Client: The target is the DNA/RNA-binding protein Alba from Nitrososphaeria: MPKKNSNYNAPDDPEESKPEAPAQATPPAEKAPQEAKTERRFPPNHIYVGKKPIMSYAMSALIQLTQSEKIIIKARGMAISRAVDVAEIVTKRLGNNAFAVKDIRIDTELVGSGEESRNVSTIEIVVGKK

The starting nanobody, numbered sequentially, is: QVQLQESGGGLVQAGGSLRLSCAASGRTSSIVSIGWFRQAPGKEREFVATVIRIVGRIVYADFVKGRFTLSRDNAKNMVYLQMNSLKPEDTAVYYCGAIDINSDSLSYNDADYWGQGTQVTVSS

The predicted pose of the binder on its target:
């Protein structure tokens, strides 16, 4: 839902609507161990942080780490701080020495189209087994 | 709404063992972690051990050093803490704590639901 000019558009701001997906429903069955499938909107070992609860993303990350040696937590714009929170939960609160941040990359990405496009900051946080 | 009830505390001599139990009831489907915390007089509550339910990962605080073992019985919504080789510094109120999927806290020592606590006293 990239918004130009932060106009969230409709008065019926869906605000991602209802939080649904508790952790148990979070992981679509992904197949990082057999191989990264690309038929999804996002690669299986990438966690794209949006507006769901931070703990929900952390649960997805922990599930992916049972199937992959590493994952990438990604976000852009104002979600960047939330991506950092997810990485901290996974490596500190819930990981307790099993996982570590391996790399952090920052960049700029063009979002939107035409004259409405904007450059936004991005982050990729690589988390892996120690 | 989740209710947690601890049991199993008591007085034991150093070197002894106790087994604590935590019964979880209510709407537990949103709970991602259930575990144990403790608070000694005059100190802050500290994490002891937890199980992350969806992946079955058990996490222990460093001071445990293999002396405590966490286990669970999913059919009964029970989590247990077997405490062996107890030392006087293990004396504390032990709390069961549960983390909700909607938690925003980053703190090791935080949970969304707490039990009433059970006293463990280890005499020298």
């Amino acid at each position: 839902m990239p918004k130009k000019n932060s106009n969230y558009n409709a008065p019926d701001d869906p605000e991602e609507s209802k939080p649904e997906a508790p952790a148990q429903a979070t992981p679509p069955a992904e197949k990082a161990p057999q191989e990264a499938k690309t038929e999804r909107r996002f690669p299986p070992n990438h966690i794209y942080v949006g507006k769901k609860p931070i703990m929900s993303y952390a649960m997805s990350a922990l599930i992916q780490l049972t199937q992959s040696e590493k994952i990438i937590i990604k976000a852009r714009g104002m979600a960047i701080s939330r991506a950092v929170d997810v990485a901290e939960i996974v490596t500190k609160r819930l990981g307790n020495n099993a996982f570590a941040v391996k790399d952090i990359r920052i960049d700029t990405e063009l979002v939107g189209s035409g004259e409405e496009s904007r450059n936004v900051s991005t982050i990729e946080i690589v988390v892996g087994k120690k | 709404q989740v209710q947690l009830q601890e049991s199993g505390g008591g007085l034991v001599q150093a070197g002894g063992s106790l087994r604590l139990s935590c019964a979880a009831s209510g709407r537990t489907s949103s709970i991602v972690s259930i575990g144990w915390f403790r608070q000694a007089p005059g100190k802050e509550r500290e994490f002891v051990a937890t199980v992350i339910r969806i992946v079955g990962r058990i996490v222990y605080a460093d001071f445990v050093k293999g002396r405590f073992t966490l286990s669970r019985d999913n059919a009964k919504n029970m989590v247990y803490l077997q405490m062996n080789s107890l030392k006087p510094e293990d004396t504390a109120v032990y709390y069961c704590g549960a983390i909700d999927i909607n938690s925003d806290s980053l703190s090791y020592n935080d949970a969304d639901y707490w039990g009433q606590g059970t006293q463990v006293t280890v005499s020298s």

Consultant: All structures and outcomes here are computed rather than measured, with each effect judged by comparing predicted interfaces.

Client: The first trial is V32Y/D100L in the binder. V32, in CDR1, rests against target M55 and M59, while D100, in CDR3, grazes M55. What happens?

Consultant: Computed binding drops sharply, and the variant has no reliable placement. Tyrosine may crowd the methionines, but the two substitutions cannot be separated.

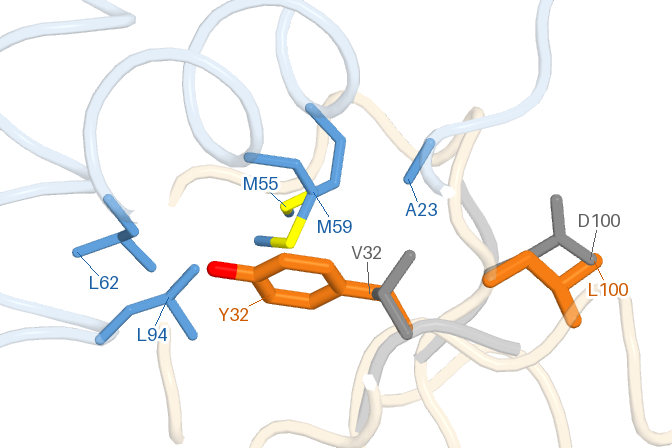
V32Y/D100L is overlaid on the earlier pose near target M55 and M59, with old side chains gray, new ones orange and target residues blue. Only one of the repeated predictions is pictured each time, with dashes for its possible hydrogen bonds; only those that persist from model to model count as bonds in the text.

Client: What about I99T/N102R in CDR3? I99 brushes target M55 and R93, and N102 lies against P53.

Consultant: This is predicted to weaken binding. T99 meets target M55 and hydrogen-bonds to R93, while R102 keeps the P53 contact. These contacts do not explain the decline.

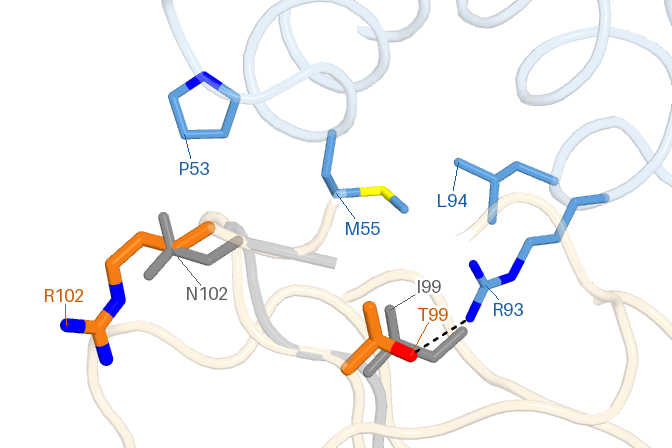
I99T/N102R is shown with target P53, M55 and R93.

Client: Next is S29N/I52A. S29 in CDR1 has no consistent target contact; I52 in CDR2 sits against target M59, L62 and L94.

Consultant: It comes out far behind in the prediction, with no dependable pose. Alanine probably leaves that hydrophobic patch underfilled, though S29N could contribute.

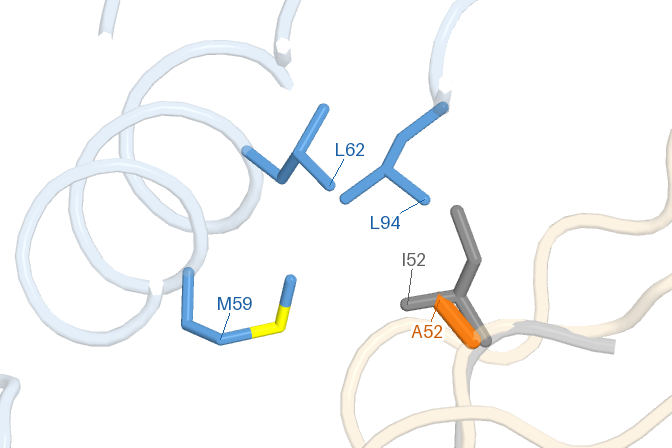
I52A is overlaid on the earlier pose beside target M59, L62 and L94.

Client: And Y108G? This CDR3 tyrosine lies along target K92 and R93 and hydrogen-bonds to the K92 backbone.

Consultant: That is expected to reduce affinity greatly. Glycine only skims target R93. Losing the side chain likely both uncovers this helix end and loosens the binder's loop.

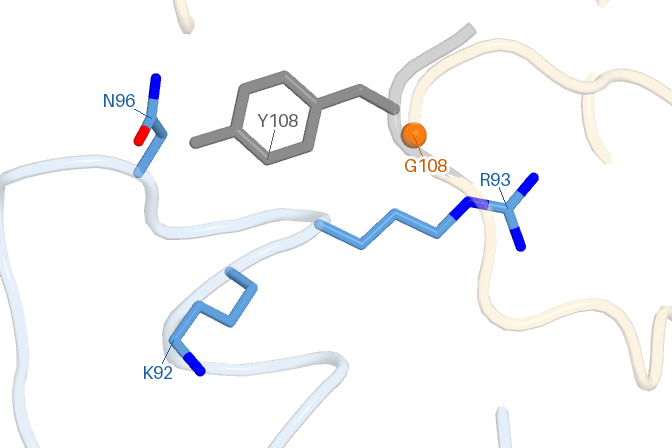
Y108G is shown with target K92, R93 and N96.

Client: How does S103A fare? The CDR3 serine nestles against target M55.

Consultant: Computed binding falls steeply, and the pose becomes uncertain. Only a hydroxyl is removed, so that group may support the loop's shape or a polar contact.

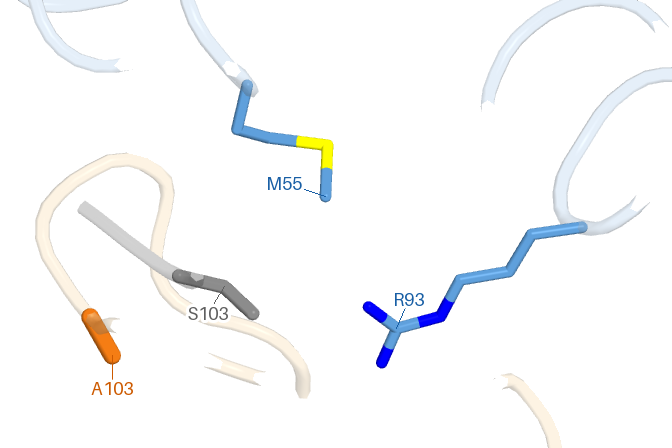
S103A is overlaid on the earlier pose near target M55 and R93.

Client: Now D110G, where the CDR3 aspartate's backbone hydrogen-bonds to target R93.

Consultant: The prediction puts it behind. G110 has no lasting target contact, and binder Y108 loses its bond to target K92. Glycine could form the same backbone bond, so added flexibility or the missing negative charge may be responsible.

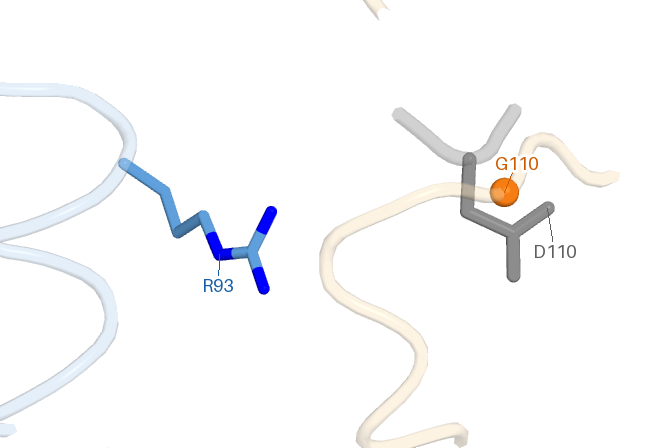
D110G is shown with target R93.

Client: What of R57L/L106I? R57 in CDR2 leans on target F99, and L106 in CDR3 on D85 and I89.

Consultant: Computed binding is essentially unchanged, so the starting design remains the running best. I106 keeps both contacts, L57 only brushes target L94, N96 and F99, and binder Y108 loses its bond to K92. The similar size and chemistry of leucine and isoleucine may explain the preserved packing at 106.

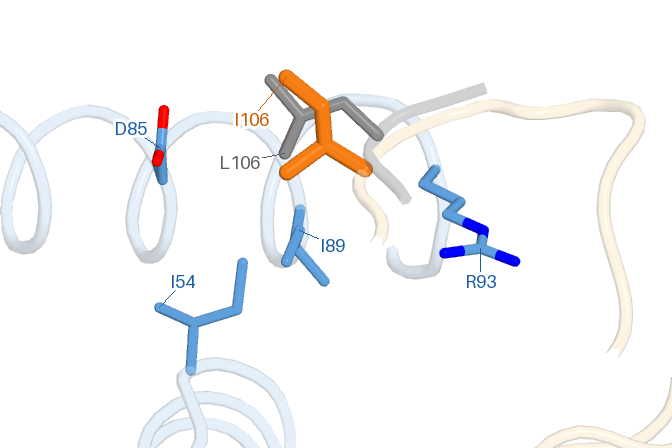
L106I is shown with target I54, D85, I89 and R93.

Client: Then I52V/L106I. I52 contacts target M59, L62 and L94, and L106 contacts D85 and I89.

Consultant: The pair is predicted to strengthen binding and becomes the running best. V52 retains target M59 and L94, I106 retains its partners, and binder R57 gains contact with target G95. Valine may let CDR2 settle differently while still covering the patch, but neither substitution is tested alone.

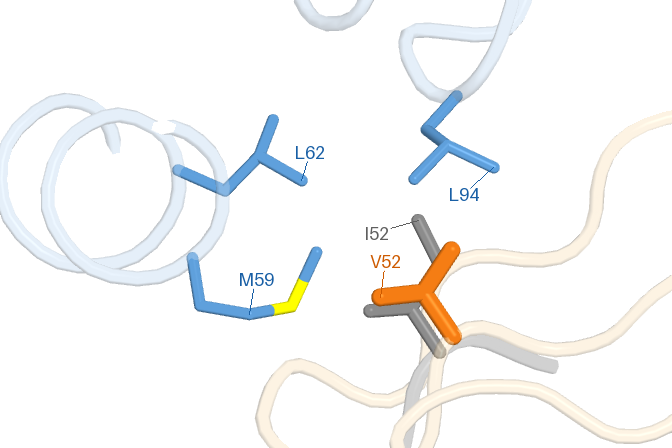
I52V is shown with target M59, L62 and L94.

Client: On that design, what does T50N do? T50 in CDR2 lightly touches target L94.

Consultant: Computed binding goes down. N50 grazes target R93 and L94, and binder I99 gains contact with R93. However, binder R57, I58 and V59 lose their respective contacts with target G95, N96 and L94, suggesting that asparagine disturbs how CDR2 sits.

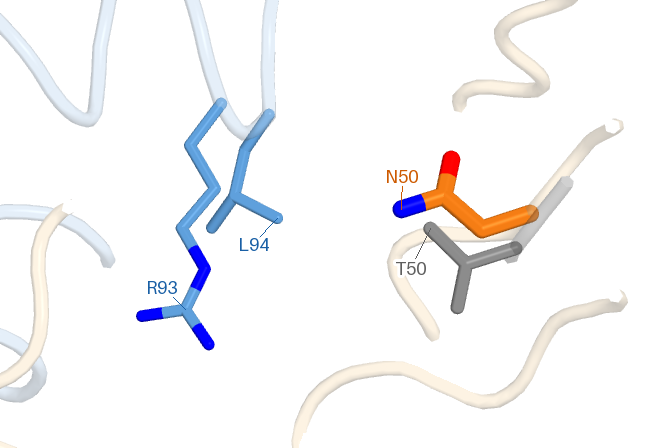
T50N is shown with target R93 and L94.

Client: And R57F? The arginine now rests on target G95 and F99, with a hydrogen bond to the G95 backbone.

Consultant: This is expected to enhance affinity and is carried forward. F57 keeps target G95 and F99 and also reaches L62 and T66. Its broad ring apparently covers this largely nonpolar site better than arginine or the smaller leucine, outweighing the loss of that hydrogen bond and another between binder Y60 and target N96.

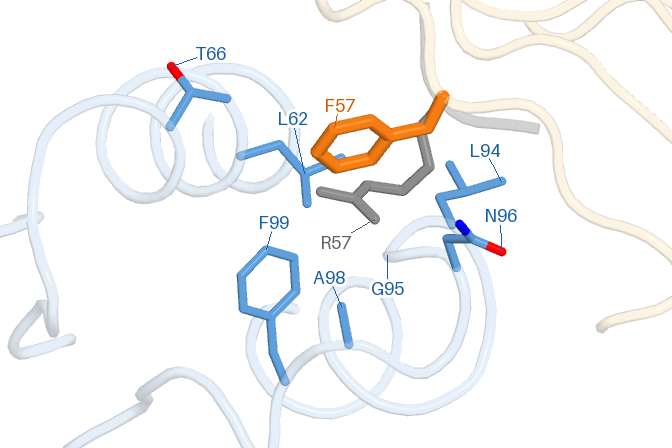
R57F is shown with target L62, T66, G95 and F99.

Client: Next comes F57R/I106T. F57 touches target L62, T66, G95 and F99; I106 touches D85 and I89.

Consultant: It comes out behind in the prediction. R57 gives up target L62 and T66, and T106 gives up I89. Reduced nonpolar packing is the likely cause, although reversing R57F could account for the result by itself.

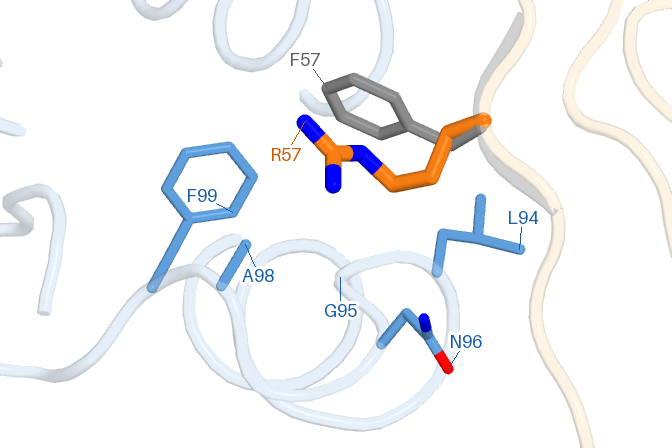
F57R is shown near target G95 and F99, with the old binder overlaid on the new pose.

Client: What about S107D/Y108R? The S107 backbone hydrogen-bonds to target R93, and Y108 now lies against R93 only.

Consultant: Computed binding goes up, making this the running best. Both contacts persist, so they do not explain the gain. Aspartate may suit the positive charge around target K92 and R93, while arginine, unlike glycine, still offers a long side chain for packing. Neither can take sole credit.

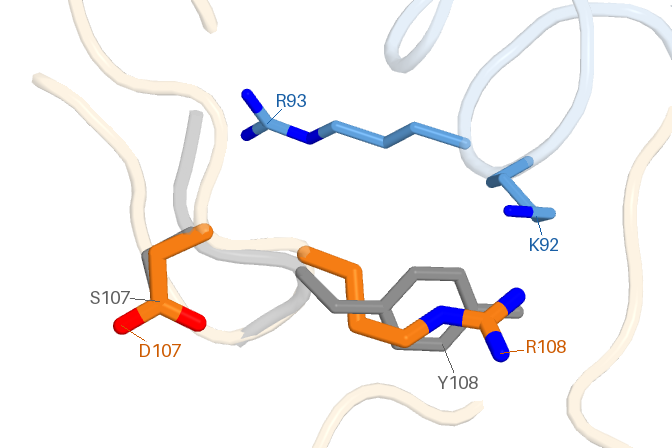
S107D/Y108R is shown with target K92 and R93.

Client: How about I58Q? This CDR2 isoleucine makes only glancing contact with target N96.

Consultant: Predicted affinity holds level, and the substitution is not kept. Q58 touches target N96 just as lightly, so the side chain probably contributes little to the interface.

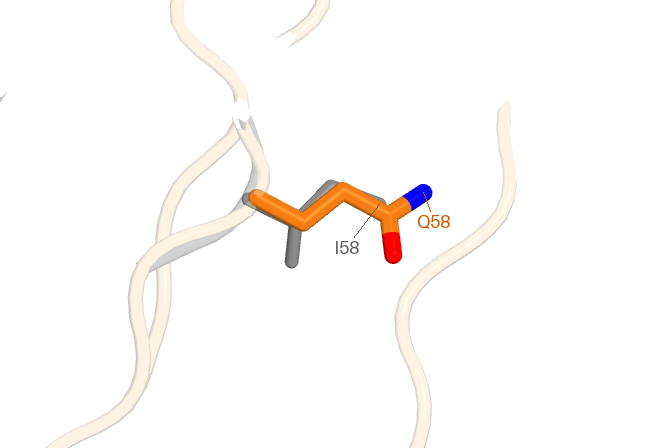
I58Q is shown with no target residue close enough to be drawn.

Client: Now S105Y/I106T in CDR3. The S105 backbone hydrogen-bonds to target R93, and I106 sits on D85 and I89.

Consultant: These are predicted to weaken binding. Y105 loses the bond and merely brushes target M55 and I89, T106 loses I89, and binder S103 loses its packing against M55. A bulky ring may displace the loop, and threonine offers less hydrophobic surface; either could matter.

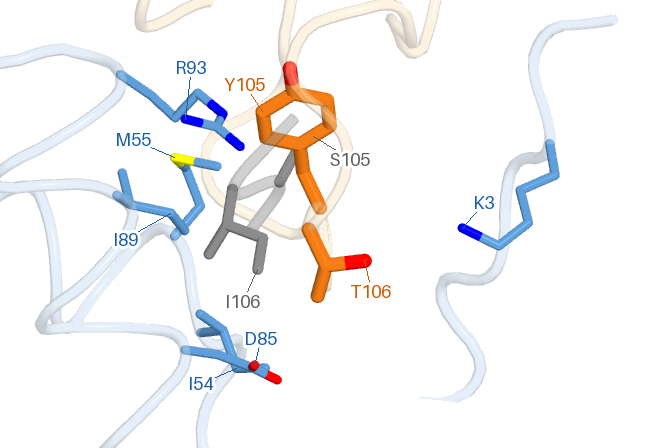
S105Y/I106T is shown with target M55, D85, I89 and R93.

Client: And D100A, at the aspartate that grazes target M55?

Consultant: Computed binding hardly moves, so the running best stands. A100 also grazes target M55, and binder I101 picks up M59. The acidic group at 100 seems dispensable in this design.

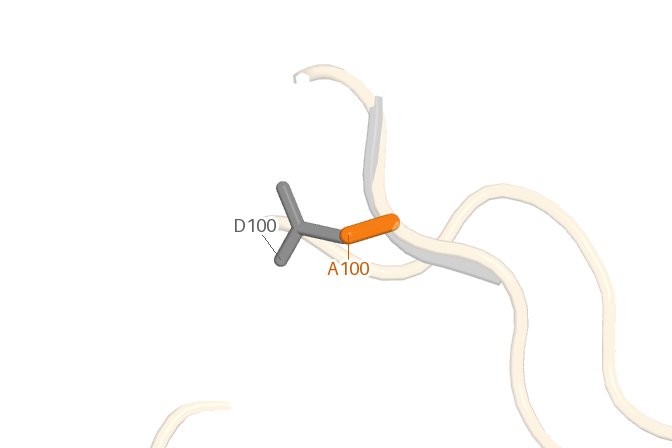
D100A is shown with no target residue near enough to appear.

Client: What does S103V/D107N do? S103 rests on target M55 and shares a backbone-to-backbone hydrogen bond with it; the D107 backbone bonds to R93.

Consultant: The pair is expected to reduce affinity severely. Both bonds vanish, V103 only skims target M55, and N107 has no stable contact. Packing shifts elsewhere too, with binder V32 and I99 leaving target M55 and binder V52 gaining L62. As with alanine, valine's lack of a hydroxyl may unsettle the loop, though D107N also removes a charge.

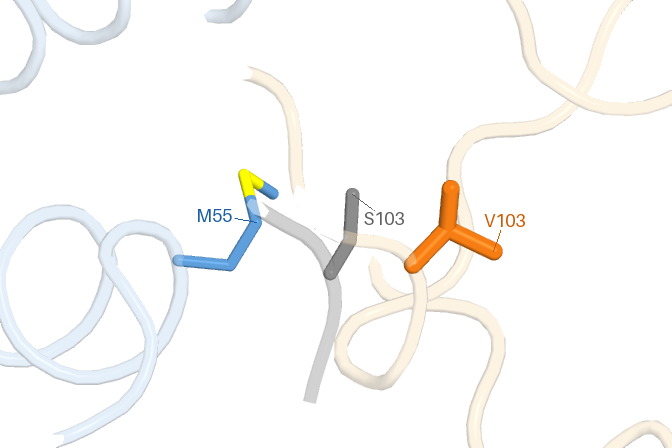
S103V is shown with target M55.

Client: And V52S/D104E? V52 contacts target M59 and L94, while D104 in CDR3 lies against I54 and hydrogen-bonds to its backbone.

Consultant: The prediction places it behind. E104 keeps the target I54 contacts, reaches P53 and forms a salt bridge with R82, and binder R108 gains a bond to the K92 backbone. But S52 retains only a faint touch on target L94, and binder V59 loses N96. Lost hydrophobic packing plausibly outweighs the gains, though the substitutions are not separated.

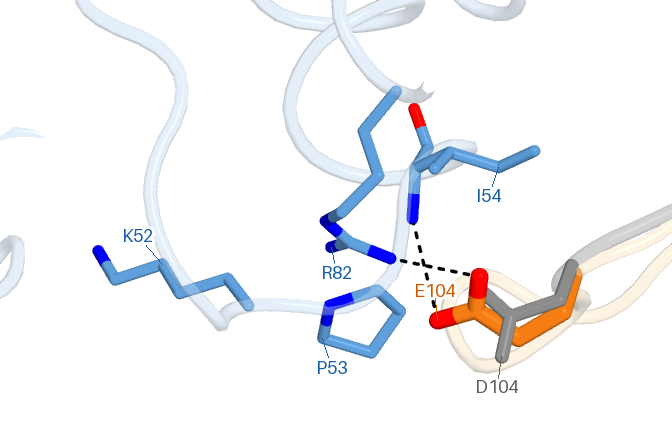
D104E is shown with target P53, I54 and R82, with the old binder overlaid on the new pose.

Client: Which design is best overall?

Consultant: The one carrying I52V/R57F/L106I/S107D/Y108R. It has a confidently modelled interface and comes out far ahead of the start in the prediction: QVQLQESGGGLVQAGGSLRLSCAASGRTSSIVSIGWFRQAPGKEREFVATVVRIVGFIVYADFVKGRFTLSRDNAKNMVYLQMNSLKPEDTAVYYCGAIDINSDSIDRNDADYWGQGTQVTVSS

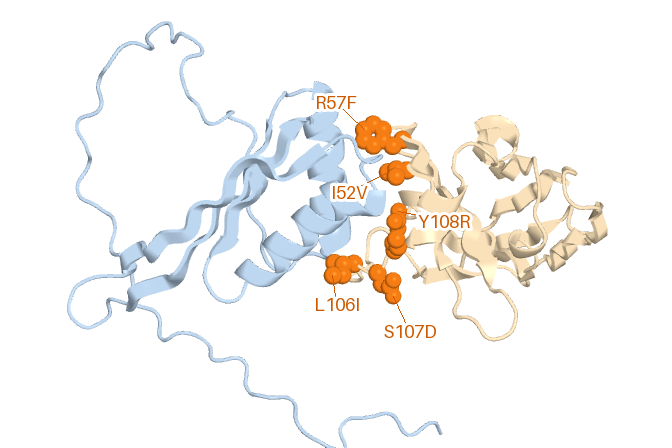
The final complex shows the target in pale blue, the binder in pale orange and side chains that differ from the start as orange spheres.

Client: What does this target want from a binder?

Consultant: The predictions favor hydrophobic cover for target M55, M59, L62, I63 and L94, supplied by binder V32, V52, I54, V55 and V59. An aromatic ring at binder 57 extends that cover across target L62, T66, G95 and F99.

They also favor a CDR3 that holds its shape, with S103 and D104 bonding to the backbone of target M55 and I54, and the backbones of S105, D107 and D110 bonding to target R93. Binder 106 suits leucine or isoleucine against target I89, and 108 a long side chain against R93. Binder 58 tolerates glutamine, and 100 alanine.

The clearest things to avoid are glycine at binder 108 or 110, alanine at 103 and asparagine at 50. Paired substitutions also caution, less certainly, against bulky rings at 32 or 105, alanine or serine at 52, valine at 103 and threonine at 106. An extra hydrogen bond or salt bridge does not by itself ensure stronger predicted binding.